# Mutations of a minibinder against a Pedobacter HxlR-family transcriptional regulator

Target sequence: MEQTRLLNDIEKDCSKILFAIQDALDLISGKWKIKVISVLLYGKKNFTDLQRQIDGLGSKMLSKDLQELEINGLITRTVNATKPITVTYELTEYGYTMEPIIQVLADWGTEHRHKITGR

Starting binder sequence: MTKEEFLEYNREYLKELGELKKTDPEEYEEKLEDLAQAWIPMNQIDDKDKLEEILKEYQKEFEEFIESL

The target is an HxlR-family transcriptional regulator from Pedobacter, possibly a single domain of it. The 69-residue binder starts with its first helix against the target loop running from Ala81 to Ile85. Its second helix meets target Phe47, Thr48, Arg52 and nearby strands, while the following loop and third helix face target Lys60, Ser63, Lys64 and Gln67.

All structures and binding changes described here are computed rather than measured. Mutations are always in the binder, and each mutant is compared with the parent sequence, meaning the best design up to that point.

## Tyr13Leu + Asp34Thr

For this binder, Tyr13Leu + Asp34Thr is predicted to hinder binding severely. In the parent, Tyr13 rests against target Pro84, and Asp34 hydrogen-bonds to target Asn46 and Thr48, including the Thr48 backbone. The mutant cannot be placed reliably. Threonine may be a poor substitute for the carboxylate, and leucine offers proline no aromatic face.

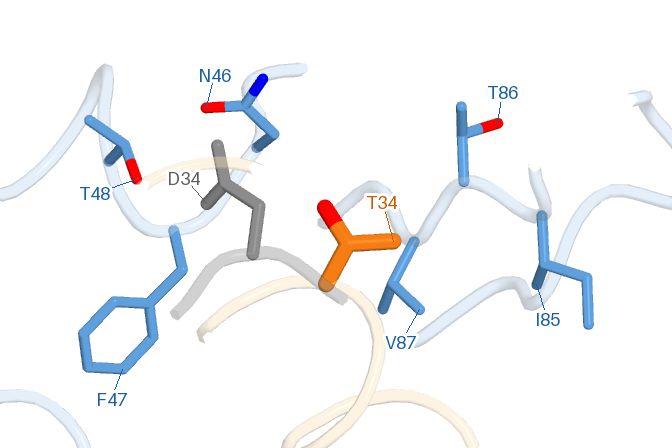
Asp34Thr near target Asn46, Phe47 and Thr48, with the old side chain gray, the new one orange and target residues blue. Here and below, any dashes link polar atoms that lie close in one sampled model; the text goes by what most predictions agree on, which may be fewer bonds.

## Ile45Val + Leu51Phe

What Ile45Val + Leu51Phe does is reduce predicted binding. The parent's Ile45 hydrogen-bonds through its backbone to target Gln67, and Leu51 touches target Ser63. Valine retains the backbone groups, so altered packing or the bulk of phenylalanine may be responsible, but the mutant's position is too uncertain to tell.

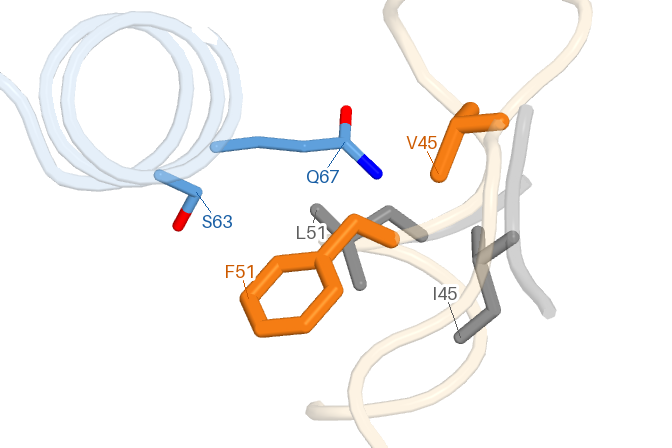
Leu51Phe and Ile45Val with target Ser63 and Gln67.

## Glu33Thr + Gln37Lys

The outcome of Glu33Thr + Gln37Lys is a large predicted loss of binding. Both original residues lie against target Phe47, with Glu33 hydrogen-bonding to target Ser59 and Gln37 to target Ser63 and, through its backbone, Arg77. No dependable complex emerges. Threonine shortens the reach, and lysine brings positive charge to an already basic surface, either of which could be costly.

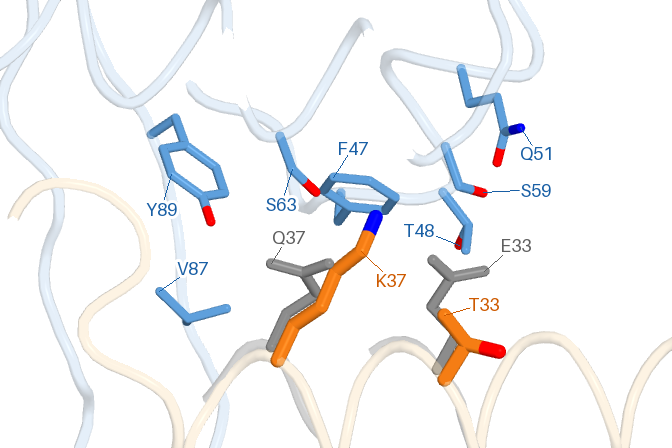
Gln37Lys and Glu33Thr laid onto the parent's pose, near target Phe47, Ser59 and Ser63.

## Glu30Thr + Ala38Asp

In this binder, Glu30Thr + Ala38Asp hinders predicted binding. The parent's Glu30 forms a salt bridge with target Arg52, and Ala38 sits against target Ile85, Thr86 and Val87. The mutant's placement is unresolved, but threonine cannot form that salt bridge, and aspartate would press a charge against a largely nonpolar patch.

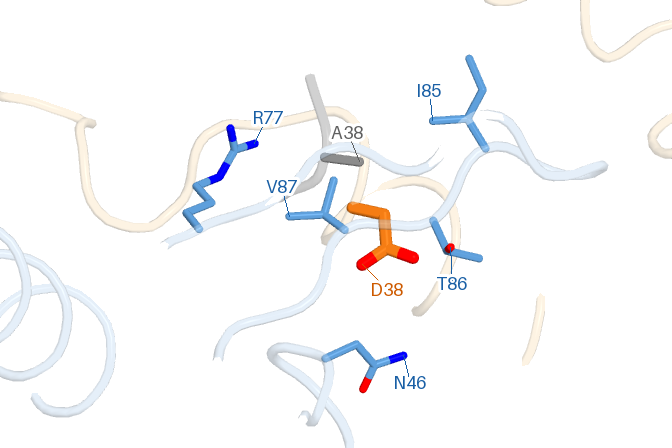
Ala38Asp beside target Ile85, Thr86 and Val87.

## Tyr9Val + Asp49Tyr

The effect of Tyr9Val + Asp49Tyr is to reduce modelled binding. The parent's Tyr9 lies along target Thr82, Lys83 and Ile85 and hydrogen-bonds to the backbone of target Ala81 and Thr82. Binder Asp49 forms a salt bridge with target Lys60. The mutant has no well-defined binding mode, plausibly because it gives up polar anchors at both ends of the site.

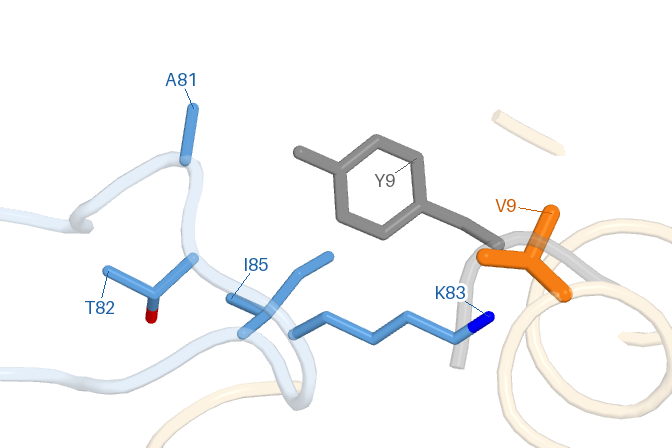
Tyr9Val with target Ala81, Thr82, Lys83 and Ile85.

## Gln37Leu + Glu52Tyr

The result of Gln37Leu + Glu52Tyr is a predicted loss of binding. Leucine could still cover target Phe47 but cannot reproduce the hydrogen bond from Gln37 to target Ser63. Tyrosine removes the negative charge that Glu52 holds against target Lys60. These explanations are tentative, since the mutant is not docked with confidence.

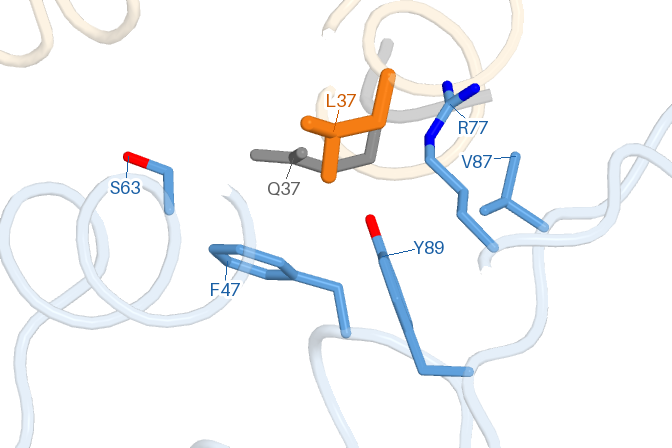
Gln37Leu near target Phe47, Ser63 and Arg77.

## Tyr9Phe + Asp34Glu

For this binder, Tyr9Phe + Asp34Glu is expected to hinder binding. Although both changes are conservative, the modelled complex becomes unreliable. Phenylalanine lacks the hydroxyl that bonds to the backbone of target Ala81 and Thr82. Glutamate keeps the charge, but its extra carbon may carry the carboxylate past target Asn46 and Thr48.

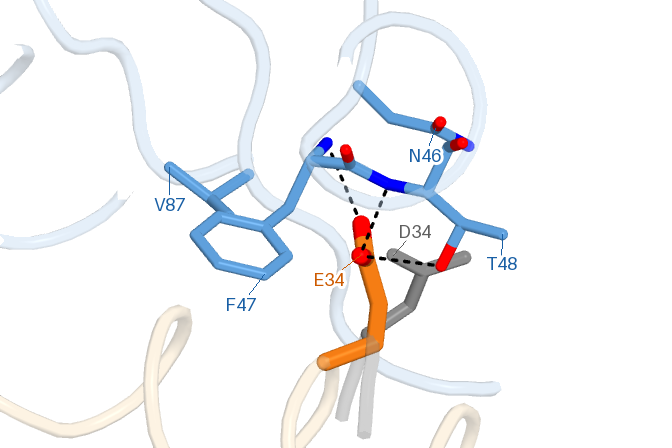
Asp34Glu near target Asn46, Phe47 and Thr48.

## Pro41Glu + Lys48Leu

What Pro41Glu + Lys48Leu does is greatly boost predicted binding. Pro41, in the second helix, has no persistent target contact. Glu41 lies against target Phe47 and Val87, hydrogen-bonds to target Tyr89 and makes a backbone hydrogen bond with target Arg77. Replacing proline may also relieve strain in the helix. In the binder loop, Lys48 sits against target Lys60 and Lys64, whereas Leu48 keeps the Lys64 contact without the likely charge repulsion.

The binder also shifts on the target. Its Asp34 gains a salt bridge with target Arg52, Gln37 reaches target Thr48, and Glu30 leaves Thr48 to rest against Arg52. Binder Tyr9 and Glu33 lose their packing against target Thr82 and Phe47, respectively. The gain cannot be assigned to either mutation alone, and both enter the parent sequence.

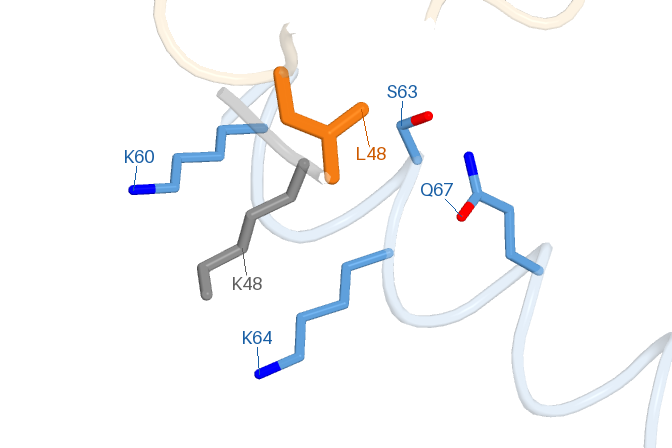
Lys48Leu with target Lys60, Ser63, Lys64 and Gln67.

## Asp49Ser + Glu52Trp

The outcome of Asp49Ser + Glu52Trp is a large loss of computed binding. Ser49 only grazes target Lys60, where Asp49 has close contact and a salt bridge. Trp52 finds no lasting partner, whereas Glu52 brushes target Ser59. Binder Glu30 also loses its packing against target Arg52. Removing acidic groups from this basic region is a likely cause.

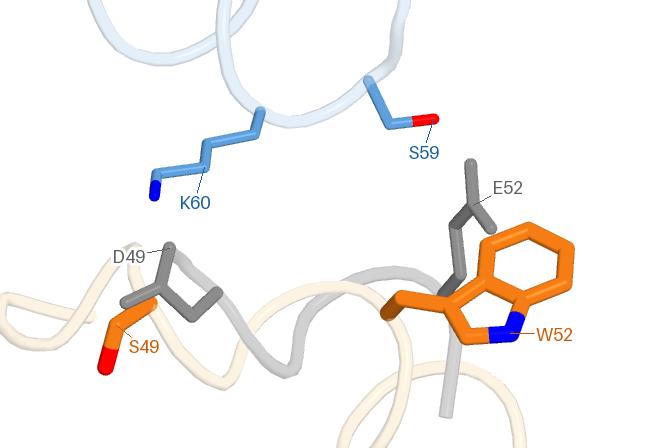
Asp49Ser and Glu52Trp with target Ser59 and Lys60.

## Asn10Gln + Gln37Glu

In this binder, Asn10Gln + Gln37Glu strongly hinders predicted binding. Gln10 keeps the hydrogen bond from Asn10 to the backbone of target Ile85 but loses contact with target Pro84. Glu37 touches target Phe47 and Thr48 just as Gln37 does. These small differences do not explain so large a drop, though a new charge close to binder Glu41 may contribute.

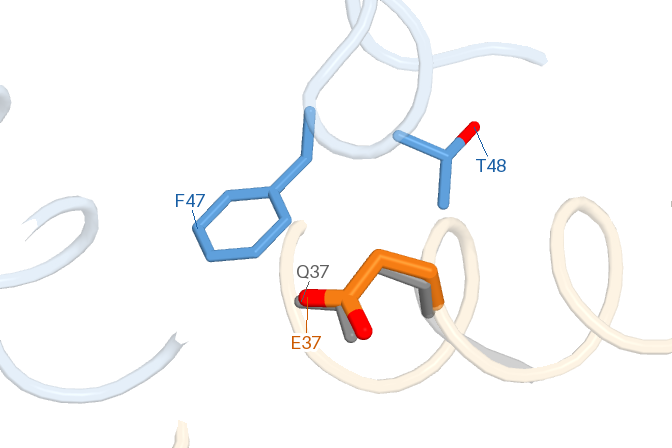
Gln37Glu with target Phe47 and Thr48.

## Asn10Met + Tyr13Val

The effect of Asn10Met + Tyr13Val is to reduce predicted binding sharply. Both parent residues contact target Pro84, and Asn10 also bonds to the backbone of target Ile85. The mutant finds no convincing position. Methionine lacks the amide and valine is much smaller than tyrosine, so the first helix probably loses its hold on the target loop.

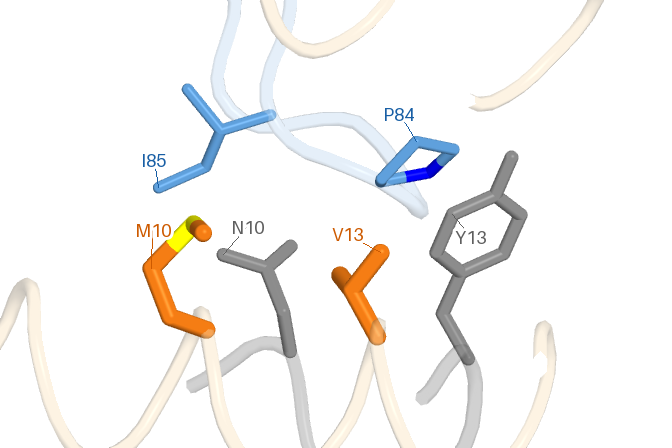
Asn10Met and Tyr13Val laid onto the parent's pose, beside target Pro84 and Ile85.

## Ala38Leu + Leu48Ala

The result of Ala38Leu + Leu48Ala is a large predicted loss of binding. The parent's Ala38 now only skims target Ile85, Thr86 and Val87, while Leu48 leans on target Lys64. The mutant's orientation is uncertain. As with aspartate earlier, there may be too little room at position 38, and alanine at 48 probably falls short of the lysine.

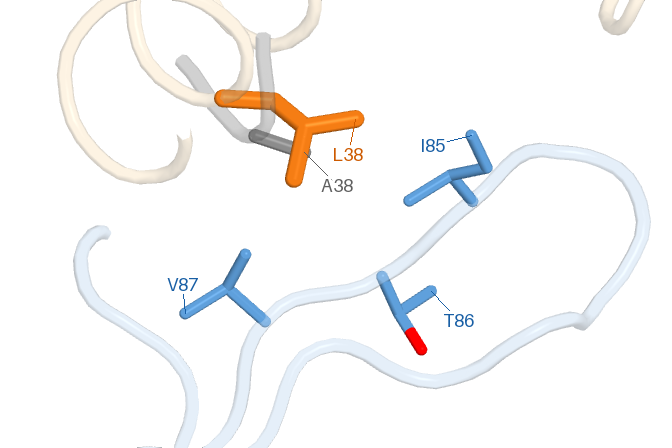
Ala38Leu beside target Ile85, Thr86 and Val87.

## Tyr9Gln + Glu41Ile

For this binder, Tyr9Gln + Glu41Ile is predicted to hinder binding greatly. In the parent, Tyr9 bonds to the backbone of target Ala81 and covers target Ile85, a combination glutamine may not manage. Isoleucine could suit target Phe47 and Val87 but cannot replace the hydrogen bond from Glu41 to target Tyr89. No trustworthy complex is obtained.

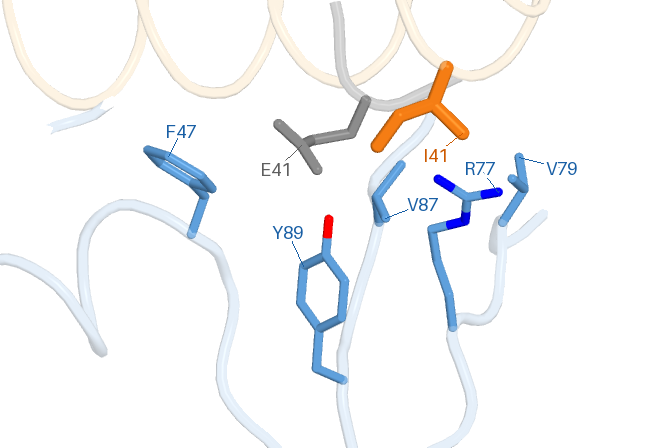
Glu41Ile among target Phe47, Arg77, Val87 and Tyr89.

## Leu55Asn + Phe62Leu

What Leu55Asn + Phe62Leu does is boost predicted binding. Both positions lie in the third helix, and neither maintains contact with the target before or after mutation. Elsewhere, binder Tyr9 gains a backbone hydrogen bond with target Lys83. The effect is presumably indirect, perhaps through the packing of the binder's own helices. Both mutations are carried into the parent sequence.

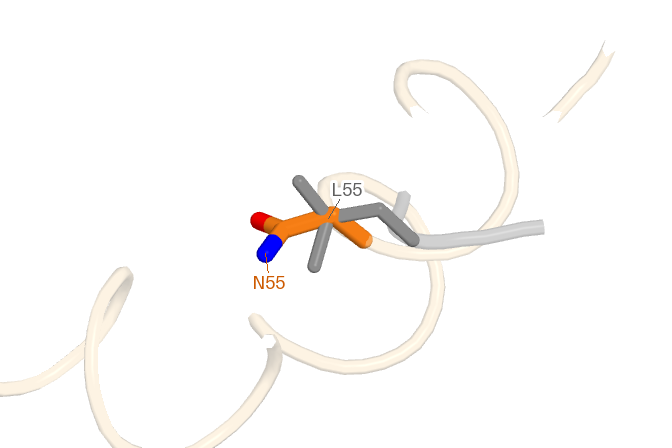
Leu55Asn, with no target residue close enough to be drawn.

## Tyr9Leu + Leu48Glu

The outcome of Tyr9Leu + Leu48Glu is a loss of modelled binding. In the updated parent, Tyr9 hydrogen-bonds with target Ala81, Thr82 and Lys83 and lies against Lys83 and Ile85. Leu9 retains only the Ile85 contact, and binder Met1 and Asn10 lose their packing against this loop. Binder Leu48 now touches target Lys60, and Glu48 adds Lys64 but forms no salt bridge, apparently too little to compensate.

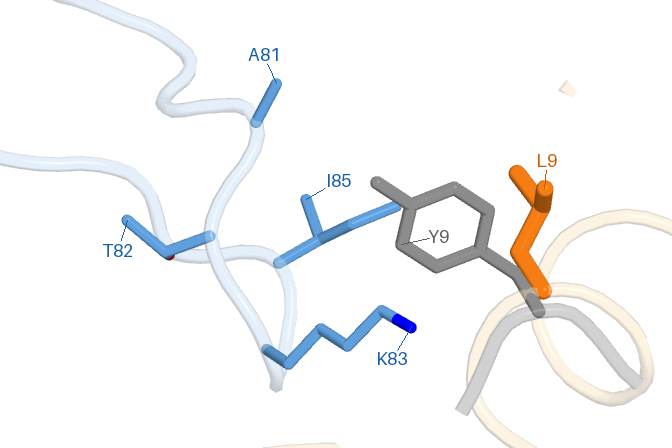
Tyr9Leu with target Ala81, Thr82, Lys83 and Ile85.

## Tyr9His + Gln44Glu

In this binder, Tyr9His + Gln44Glu hinders computed binding. His9 keeps the bond to the target Thr82 backbone and the contact with Ile85, but loses Ala81 and Lys83, perhaps through its shorter reach. Binder Gln44 rests against target Arg77, which Glu44 only brushes despite its complementary charge. New packing of binder Glu41 against target Tyr89 and binder Leu48 against target Lys64 does not offset this.

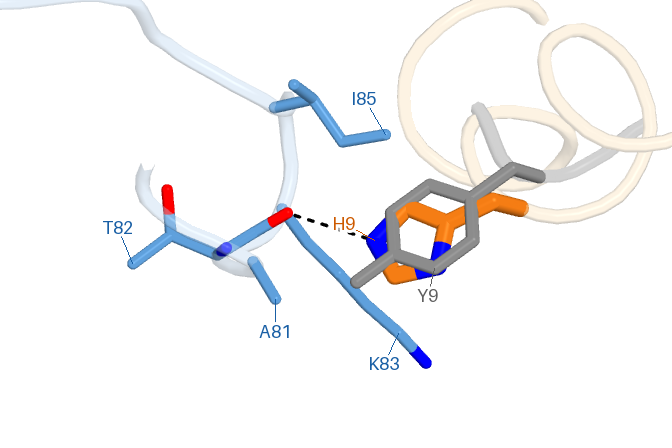
Tyr9His with target Ala81, Thr82, Lys83 and Ile85.

## Tyr9Asp + Glu52Tyr

The effect of Tyr9Asp + Glu52Tyr is to reduce predicted binding. Asp9 makes none of the tyrosine's hydrogen bonds and only glancing contact with target Lys83 and Ile85. Binder Glu52 touches target Ser59, while Tyr52, like tryptophan before it, has no stable target contact. Both changes thin the interface and may share the cost.

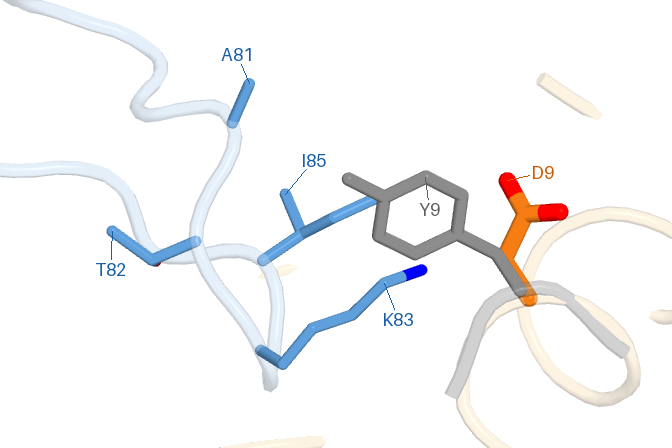
Tyr9Asp with target Ala81, Thr82, Lys83 and Ile85.

## Tyr9Phe + Leu51Ile

The result of Tyr9Phe + Leu51Ile is a predicted loss of binding. Phe9 lies against target Ala81, Lys83 and Ile85 but forms no hydrogen bonds to the loop. Ile51 touches target Ser59 just as Leu51 does. Binder Leu48 gains contact with target Lys64, and binder Glu30 loses its backbone bond with target Arg52. The missing hydroxyl is the likeliest cause, although it is not tested alone.

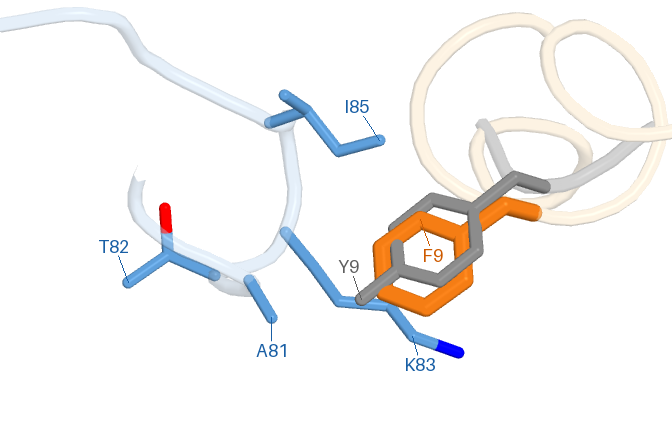
Tyr9Phe with target Ala81, Thr82, Lys83 and Ile85.

## Gln37Asp + Glu41Val

For this binder, Gln37Asp + Glu41Val is expected to hinder binding severely. Val41 contacts target Arg77 and Val87 but loses the Phe47 contact and the hydrogen bonds that Glu41 makes with Arg77 and Tyr89. Asp37 takes over bonding to target Tyr89 and stays against Phe47, but leaves Thr48. Binder Glu30, Glu33 and Asp34 gain interactions, while Tyr9, Asn10 and Glu30 lose others. Supplying Tyr89 with another partner seems insufficient to replace the glutamate's combined packing and bonding.

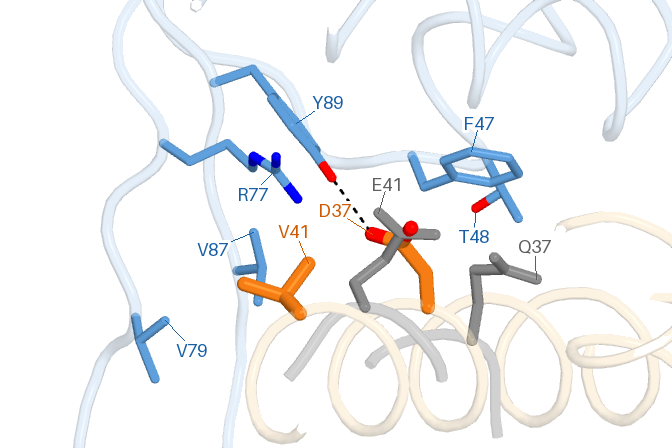
Glu41Val and Gln37Asp near target Phe47, Thr48, Arg77, Val87 and Tyr89.

## Final design

The best design carries Pro41Glu + Lys48Leu + Leu55Asn + Phe62Leu. Its interface is modelled with confidence, and its predicted binding is far better than that of the starting binder.

Final binder sequence: MTKEEFLEYNREYLKELGELKKTDPEEYEEKLEDLAQAWIEMNQIDDLDKLEEINKEYQKELEEFIESL

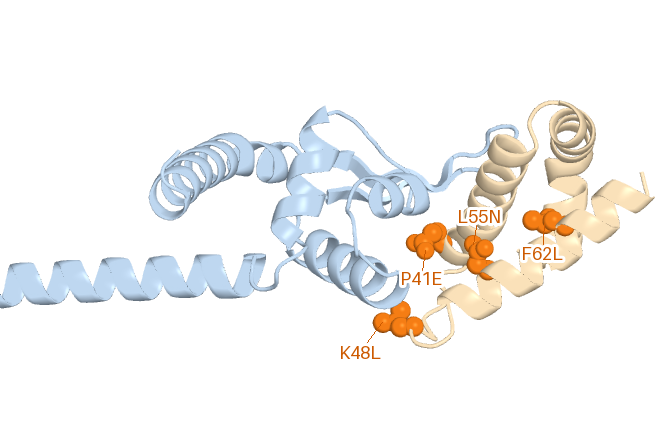
The final complex, with the target pale blue, the binder pale orange and side chains that differ from the start as orange spheres.

## What the predictions favor

Because all mutations come in pairs, preferences at single positions are inferences.

At the target loop from Ala81 to Ile85, the predictions favor binder Tyr9, which combines a ring for packing with a hydroxyl for backbone bonding. Every mutant replacing it fares worse. Binder Asn10 supplies a short amide for the target Ile85 backbone, and Tyr13 an aromatic face for target Pro84.

At the center, they favor binder Glu41, long enough to lie across target Phe47 and Val87 and able to bond to Tyr89, together with a neutral Gln37 and a small Ala38. Acidic binder residues, notably Glu33 and Asp34, complement target Arg52. Near target Lys60, binder Asp49 provides a salt bridge, with an uncharged Leu48 beside it. Away from the interface, Asn55 and Leu62 are favored as a pair for reasons that remain unclear.

The changes to avoid are branched hydrophobic residues at binder position 41, larger side chains at 38, charge at 37, large aromatics at 52 and loss of the carboxylate at 49. Even conservative substitutions at 9, 10 and 34 accompany weaker predicted binding, suggesting that this target requires the right reach as well as the right chemistry.